A binder for this site on the poly(3-hydroxyalkanoate) depolymerase from Chitinophaga had to suit two kinds of surface at once: a helix that mixes greasy and charged side chains, and a nearby loop rich in acidic residues. The starting binder was an antibody Fv. Its heavy and light chains are marked HC and LC, and numbering runs sequentially along each chain. All structures and outcomes came from computational predictions assessed at the interface, not from measurements.

Target: MIRELPVIKCLVFMTTTEIFRLLVINLSEIIPYAGDKEIDRSDMLSPLGADSIGRAILIEKTLEDLHLNVPRPEFHSATNLGELADLFYERYTATHTITVT

Starting binder: VH: EVQLVESGGGVVQPGRSLRLSCAASEFTFSSYGMHWVRQAPGKGLEWVALIFPSGKFKYYADSVKGRFTISRDNSKNTLYLQMNSLRAEDTAVYYCARDTEIEYSYRWTLDVWGQGTTVTVSS VL: EIVMTQSPAFMSATPGDKVNISCKASQDIGIALNWYQQKPGEAAIFIIQEATNRAPGISPRFSGSGYGTDFTLTINNIESEDAAYYFCLQNILLPLTFGGGTKVEIK

Folding the sequences together gives this model.
């Protein structure tokens, strides 16, 4: 006899690493990456060639991708890509509840 | 052993649709990004599409944008490629490939591949 | 889009030979290059990560070298089981792009 299990719905599951990869893709559309430079969590936007306009575009695109209605200034404290991904993760999880039913 | 098995290929006329499936086993499917890659007869490999582990973010080669849709069902460990408005140049063997484990990855590895499923589009 | 140019398209080798396969990128990609092996009708096998690092379980007969735009896959002491297609992949920018492939035959 097979017991019917309850249906489990995971609405959306997102990790800081997935957000980091999203940020790297969005950054590559703003500043085409070329060369031997590795992009990792500790990289700062300015040395990668993103000025204040580039940073704003990156944040806006990522807010749009995540469907977040959060003012850009809330991301000003991030000093590198890793911290930026962490802030996006915090805001994403604050507005999106993972439901297991 | 980690496995990916494609299915759903066939012979169809131009303008028709097909849906490909890729069944994943022996790994935590929901933790990995997934790709479709194709190889036309006598040609090299062409990257087709990427879907993130969550299923929310999807990227396509220009040659298929607007016609193909990548999707996944993490509860069934299955990756899909919906191919609409098929053209003769879509004739290829289609492979699914697993991206590396997502934790702190910033490069696309394609570390496990399926054996492929053949799509032939001809009048 | 980063164009990957692979050469030669074909080669024949005798068991014991050293074989070199070249892959060139249209722009500097640093070490962001992987190599794959595919036998007819089979799934591709991941052999070299980041230009030089053998994937787990890959024979030390395979080695990779290169940096920037010029990359080489080397197969030392080639064996009949190495008959396959070999492809490079640049893996830093979407769209991902592959070299045209090299068919290696063993006499």
């Amino acid at each position: 006899m097979i017991r019917e299990l309850p249906v489990i719905k995971c609405l959306v599951f997102m990790t800081t690493t997935e957000i980091f990869r999203l940020l790297v893709i969005n950054l590559s559309e703003i500043i085409p990456y070329a060369g031997d430079k590795e992009i990792d969590r500790s990289d700062m936007l300015s040395p990668l060639g993103a000025d204040s306009i580039g940073r704003a575009i990156l944040i806006e695109k990522t807010l749009e991708d995540l469907h977040l209605n959060v003012p850009r200034p809330e991301f000003h404290s991030a000093t590198n890509l890793g911290e930026l991904a962490d802030l996006f993760y915090e805001r994403y999880t604050a507005t999106h509840t993972i439901t297991v039913t | 052993e980690v496995q990916l098995v494609e299915s759903g290929g066939g012979v169809v006329q131009p303008g028709r649709s097909l849906r490909l499936s890729c069944a994943a086993s022996e790994f935590t499917f929901s933790s990995y990004g997934m790709h479709w890659v194709r190889q036309a007869p006598g040609k090299g490999l062409e990257w087709v599409a990427l879907i993130f582990p969550s299923g929310k973010f999807k990227y396509y080669a220009d040659s298929v944008k607007g016609r193909f849709t990548i999707s996944r069902d993490n509860s069934k460990n299955t990756l899909y490629l919906q191919m609409n408005s098929l053209r003769a140049e879509d004739t290829a063997v289609y492979y699914c490939a697993r991206d590396t484990e997502i934790e702190y990855s910033y490069r696309w590895t394609l570390d496990v591949w399926g054996q492929g499923t053949t799509v032939t589009v001809s009048s | 889009e980063i164009v990957m140019t692979q050469s030669p398209a074909f080669m024949s080798a005798t068991p014991g030979d050293k074989v070199n396969i070249s892959c060139k990128a249209s722009q500097d990609i640093g070490i962001a290059l992987n190599w794959y092996q595919q036998k007819p009708g089979e799934a591709a096998i991941f052999i070299i990560q980041e230009a030089t690092n053998r994937a787990p379980g890959i024979s030390p007969r395979f080695s990779g070298s290169g940096y920037g735009t010029d990359f080489t896959l080397t197969i030392n002491n080639i064996e009949s089981e190495d008959a396959a297609y070999y492809f490079c992949l640049q893996n830093i920018l979407l769209p991902l792009t592959f070299g045209g492939g090299t068919k290696v035959e063993i006499k």

The first design carried HC S54D. This CDR-H2 serine had hydrogen-bonded to target E18 through both side chain and backbone. The binder with S54D was predicted to underperform its parent, the starting Fv. No reliable pose emerged, plausibly because the new carboxylate repelled the glutamate.

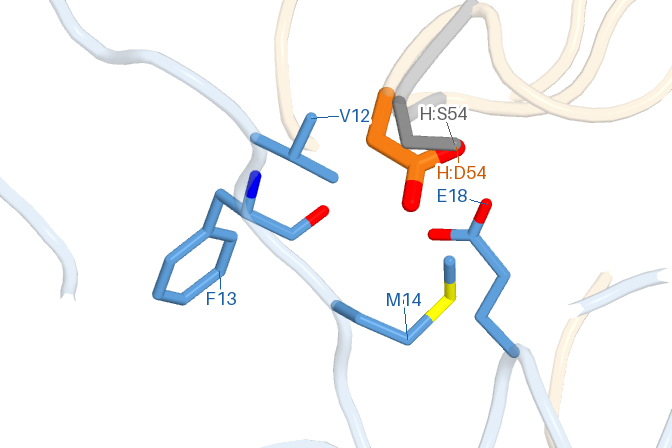
HC S54D overlaid on the parent's pose near target V12, F13, M14 and E18, with the old side chain gray, the new one orange and target residues blue. Throughout, dashed lines are the polar contacts of just the one model drawn; a bond that most other predictions lack is treated as absent in the text.

HC R107T replaced a CDR-H3 arginine whose backbone had hydrogen-bonded to target R21. With R107T, the binder was expected to bind less tightly. Its placement was uncertain, but losing a long, positive side chain near the acidic loop was a possible cause.

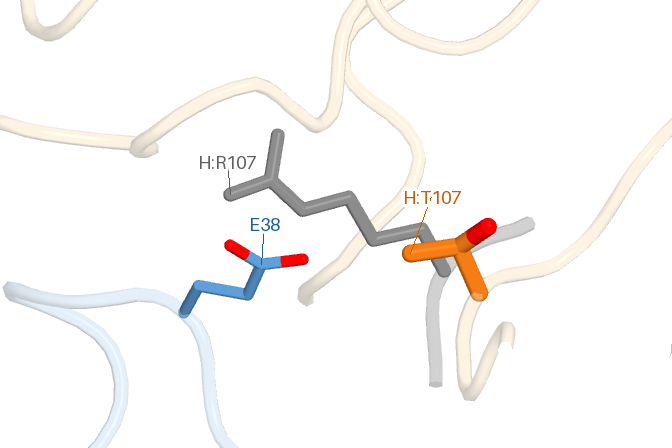
HC R107T with target E38.

HC Y106D changed the neighboring tyrosine, which had rested against target E38 and I39. This binder fell short of the parent in predicted binding and found no dependable pose. Aspartate probably gave up the ring's packing while bringing negative charge toward E38.

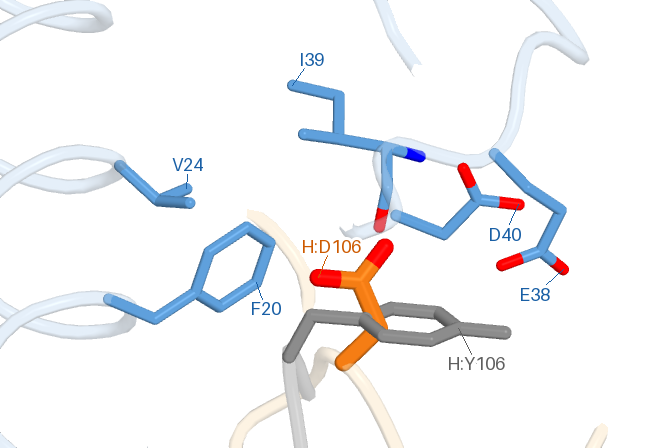
HC Y106D overlaid on the parent's pose, with target F20, V24, E38, I39 and D40.

HC F52S removed a CDR-H2 ring that had lain across target E18, R21, L22 and I25. The modelled variant probably bound less strongly. It could not be placed with confidence, and serine was likely too small and polar to cover this helix face.

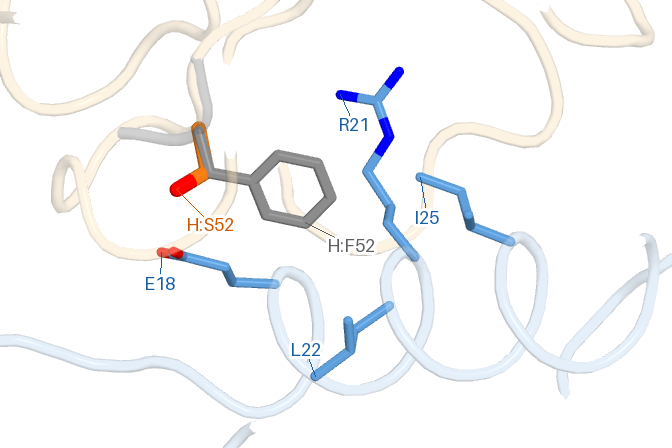
HC F52S overlaid on the parent's pose, with target E18, R21, L22 and I25.

HC E103N/R107L paired substitutions in CDR-H3, where E103 had only grazed target T17 and R107 had made its backbone bond to target R21. This form was predicted to grip the target less tightly. The pose was unresolved, and the loss could not be assigned to either substitution.

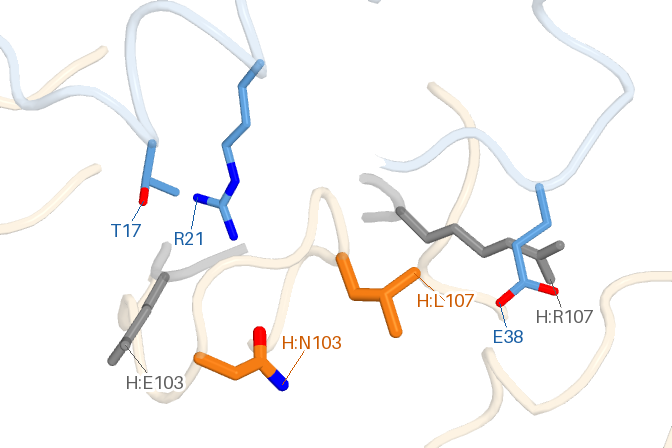
HC E103N/R107L with target T17, R21 and E38.

HC F57L altered a CDR-H2 phenylalanine that had contacted target M14, L22, D65 and L66. The substitution was expected to strengthen the complex, and this design became the parent. Leucine kept only M14 and L22. Elsewhere, HC F52 traded target L22 for M14, HC E103 settled against target T17, HC Y106 gained a backbone bond to target R21, and HC Y104 left target R41. A smaller hydrophobic side chain may have let the loops seat better.

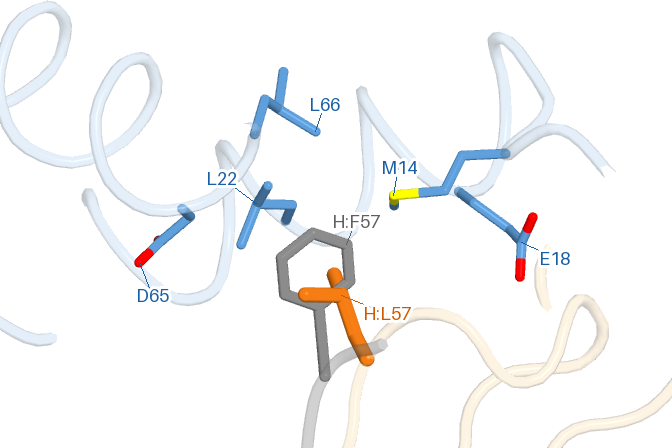
HC F57L with target M14, E18, L22, D65 and L66.

Next came HC R107K. In the new parent, the arginine had lain against target G35 and hydrogen-bonded to the backbone of G35 and K37. The binder with R107K roughly matched the parent in predicted binding and was not kept. Lysine showed only a backbone bond to target R21, and the bonds from HC S105 to target E38 and HC Y106 to R21 disappeared. Retaining positive charge may have mattered more than retaining those bonds.

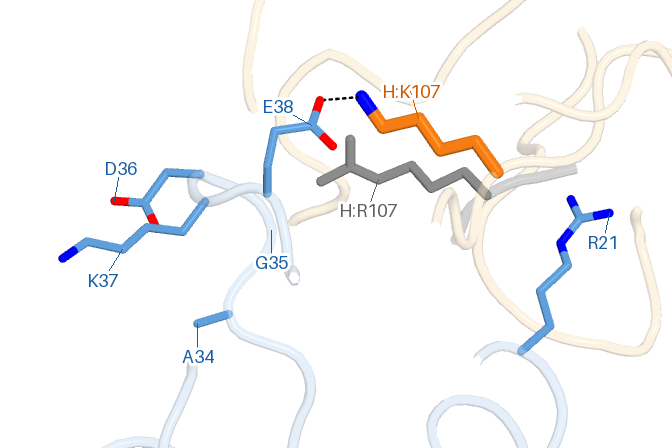
HC R107K with target R21 and A34 through E38.

HC F52V was combined with LC G30K. The phenylalanine had covered target M14, E18, R21 and I25, while the CDR-L1 glycine had brushed target Y33, G35 and D36. With both substitutions, the binder was expected to bind far less tightly. No trustworthy pose was found. Lost ring packing, crowding by lysine, or both could have been responsible.

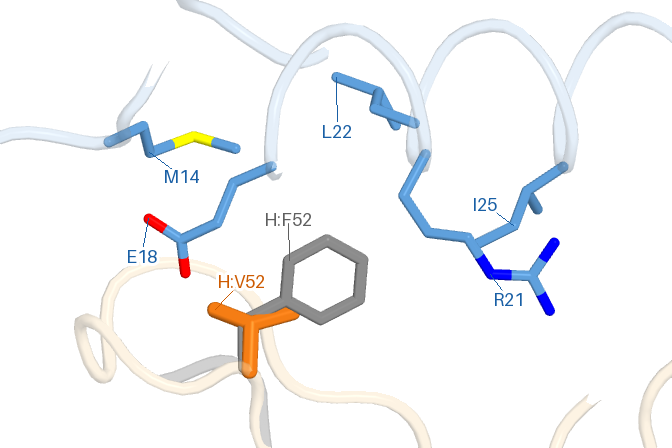
HC F52V overlaid on the parent's pose, with target M14, E18, R21, L22 and I25.

HC R107L was then made alone, replacing the arginine that had reached the backbone of target G35 and K37. This binder lagged far behind the parent in predicted binding and had no settled pose. Leucine offered neither charge nor side-chain hydrogen bonds, which likely made it a poor partner for the polar loop.

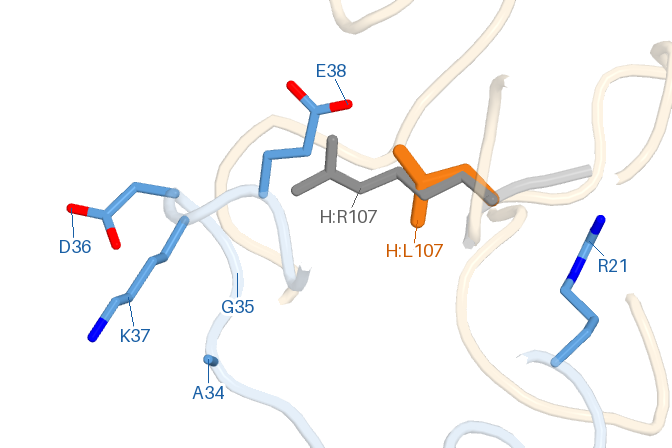
HC R107L with target R21 and A34 through E38.

HC P53A/Y104I replaced a CDR-H2 proline that had leaned on target E18 and a CDR-H3 tyrosine that had skimmed target E38. The modelled variant probably bound about as strongly, and the parent stayed. Alanine, which has the amide hydrogen that proline lacks, made a backbone bond to E18. Isoleucine held no steady contact, and HC Y106 lost a bond to the target K37 backbone, so gains and losses may have cancelled.

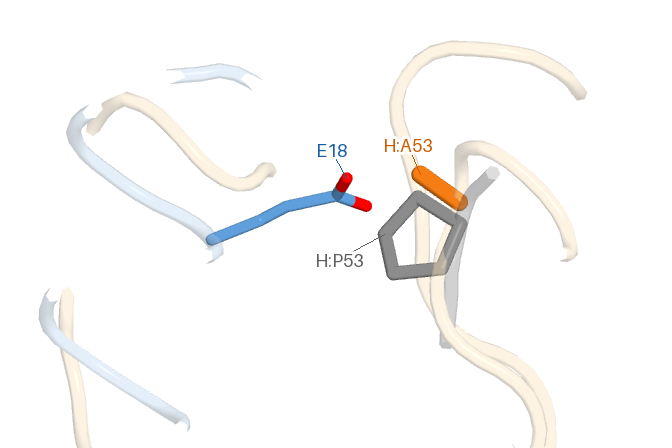
HC P53A with target E18.

HC R107Q again changed the arginine that had bonded to target G35 and K37. The R107Q form was predicted to hold the target less tightly. Like lysine, glutamine bonded only to target R21 through its backbone, with the same losses at HC S105 and Y106. HC I102 also left R21. The contrast with lysine suggested that polarity without positive charge was insufficient.

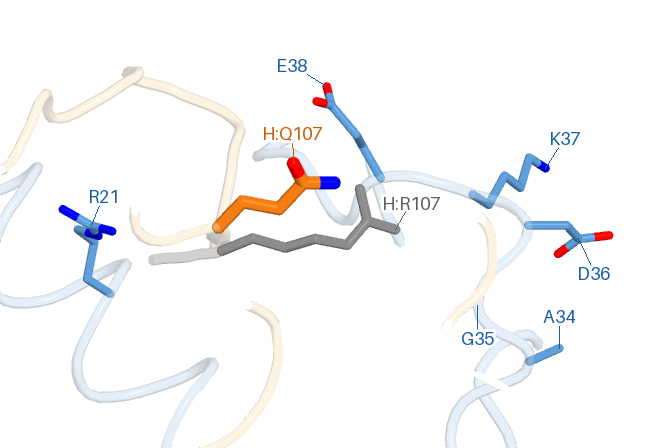
HC R107Q with target R21 and A34 through E38.

HC L57M/LC L93M replaced leucines in CDR-H2 and CDR-L3. The former had touched target M14 and L22, and the latter target S28. The pair was expected to strengthen the complex and was carried into the next parent. HC M57 added target D65 to its contacts, while LC M93 stayed on S28. HC F52 regained target L22, and the HC Y106 backbone bond moved from target R21 to E38. Methionine's flexible reach may have improved the fit, though neither substitution was tested alone.

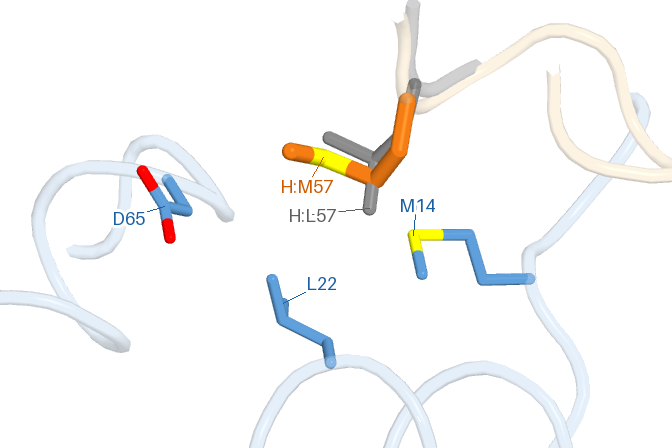
HC L57M with target M14, L22 and D65.

HC S54K returned to the serine that had hydrogen-bonded to target E18. The binder with S54K was predicted to underperform the parent by a wide margin, and its pose was unreliable. Since both charges had fared poorly here, the position seemed to need serine's small size and hydroxyl.

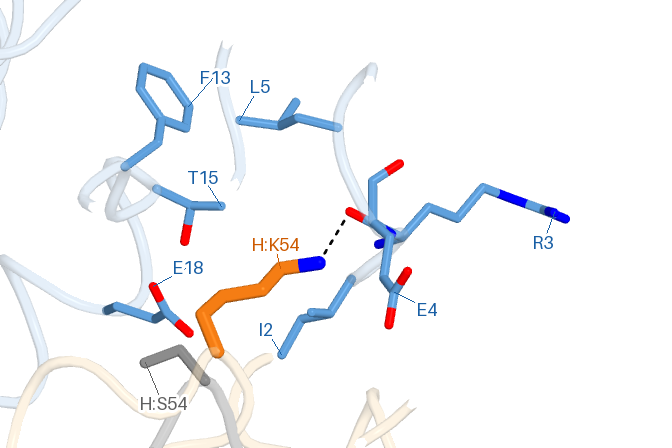
HC S54K with target residues including F13, T15 and E18.

HC R107Y was paired with LC I29N. The arginine had bonded to target R21, G35 and K37 and lain along E38, whereas the CDR-L1 isoleucine had hardly met target G35. With this pair, the binder was expected to bind much less tightly. No convincing pose emerged. The loss fitted the other uncharged replacements of HC R107, but LC I29N could also have contributed.

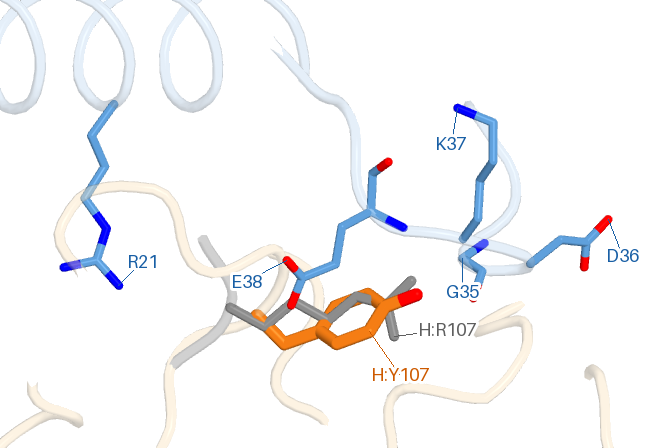
HC R107Y overlaid on the parent's pose, with target R21 and G35 through E38.

HC F52L replaced the ring that by then spanned target M14, E18, R21, L22 and I25. This binder came in far below the parent in predicted binding. Leucine reached only E18. HC S54 picked up target M14, but HC Y106 lost its backbone bond to target E38. Hydrophobicity alone apparently could not replace a broad, flat ring.

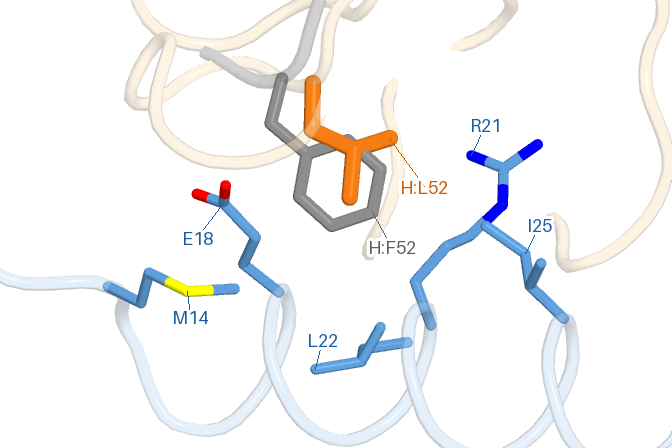
HC F52L with target M14, E18, R21, L22 and I25.

HC F52L/I102V changed the same ring and shortened a CDR-H3 isoleucine that had pressed against target T17 and R21. The modelled variant probably bound far less strongly, and its position on the target was uncertain. F52L alone had produced a large loss, so the effect of I102V remained unclear.

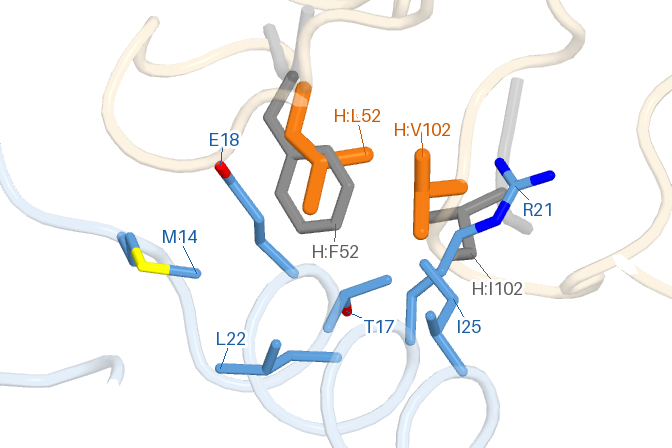
HC F52L/I102V with target M14, T17, E18, R21, L22 and I25.

HC W108F replaced a CDR-H3 tryptophan that had sat against target R21 and I25. The W108F form was predicted to grip the target more tightly and was kept. Phenylalanine preserved both contacts. HC Y106 gained packing and a backbone bond with R21, and LC I92 reached target A34. The smaller ring perhaps let its neighbors draw closer.

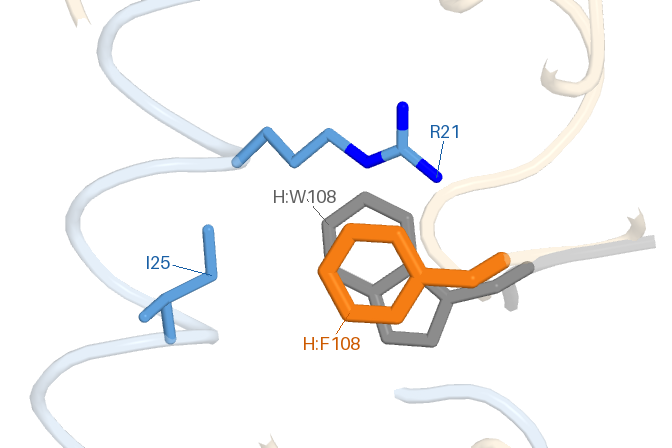
HC W108F with target R21 and I25.

That design was the best overall, differing from the start by HC F57M/W108F and LC L93M. It was predicted to bind far better than the starting Fv, although confidence in the modelled interface was only moderate.

Final binder: VH: EVQLVESGGGVVQPGRSLRLSCAASEFTFSSYGMHWVRQAPGKGLEWVALIFPSGKMKYYADSVKGRFTISRDNSKNTLYLQMNSLRAEDTAVYYCARDTEIEYSYRFTLDVWGQGTTVTVSS VL: EIVMTQSPAFMSATPGDKVNISCKASQDIGIALNWYQQKPGEAAIFIIQEATNRAPGISPRFSGSGYGTDFTLTINNIESEDAAYYFCLQNIMLPLTFGGGTKVEIK

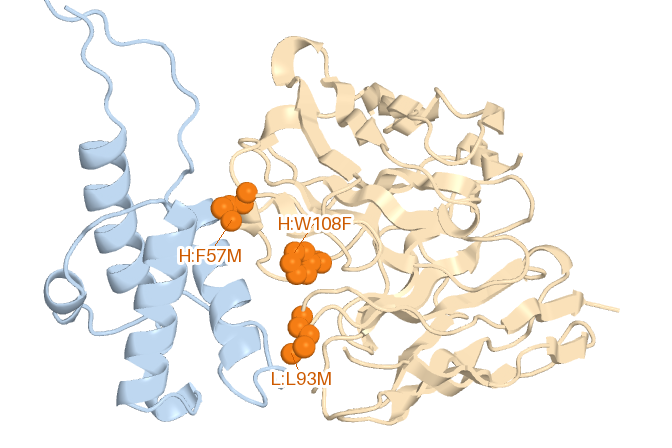
The final complex, with the target pale blue, the binder pale orange and side chains that differ from the start as orange spheres.

On the target's helix face, the predictions favored aromatic cover: HC F52 across M14, E18, R21, L22 and I25, and phenylalanine over tryptophan at HC 108. They preferred a flexible aliphatic side chain at HC 57, ultimately methionine alongside LC M93, and a small hydroxyl at HC 54 for target E18. Toward the target's G35–E38 loop, they favored arginine or lysine at HC 107, with tyrosine beside it at HC 106. The salt bridge from HC D99 to target R21 and the hydrogen bond from LC Y67 to target D36 were present in both the starting and final models but went untested. The changes to avoid, as predicted, were smaller nonaromatic residues at HC 52, either charge at HC 54, aspartate at HC 106 and uncharged residues at HC 107.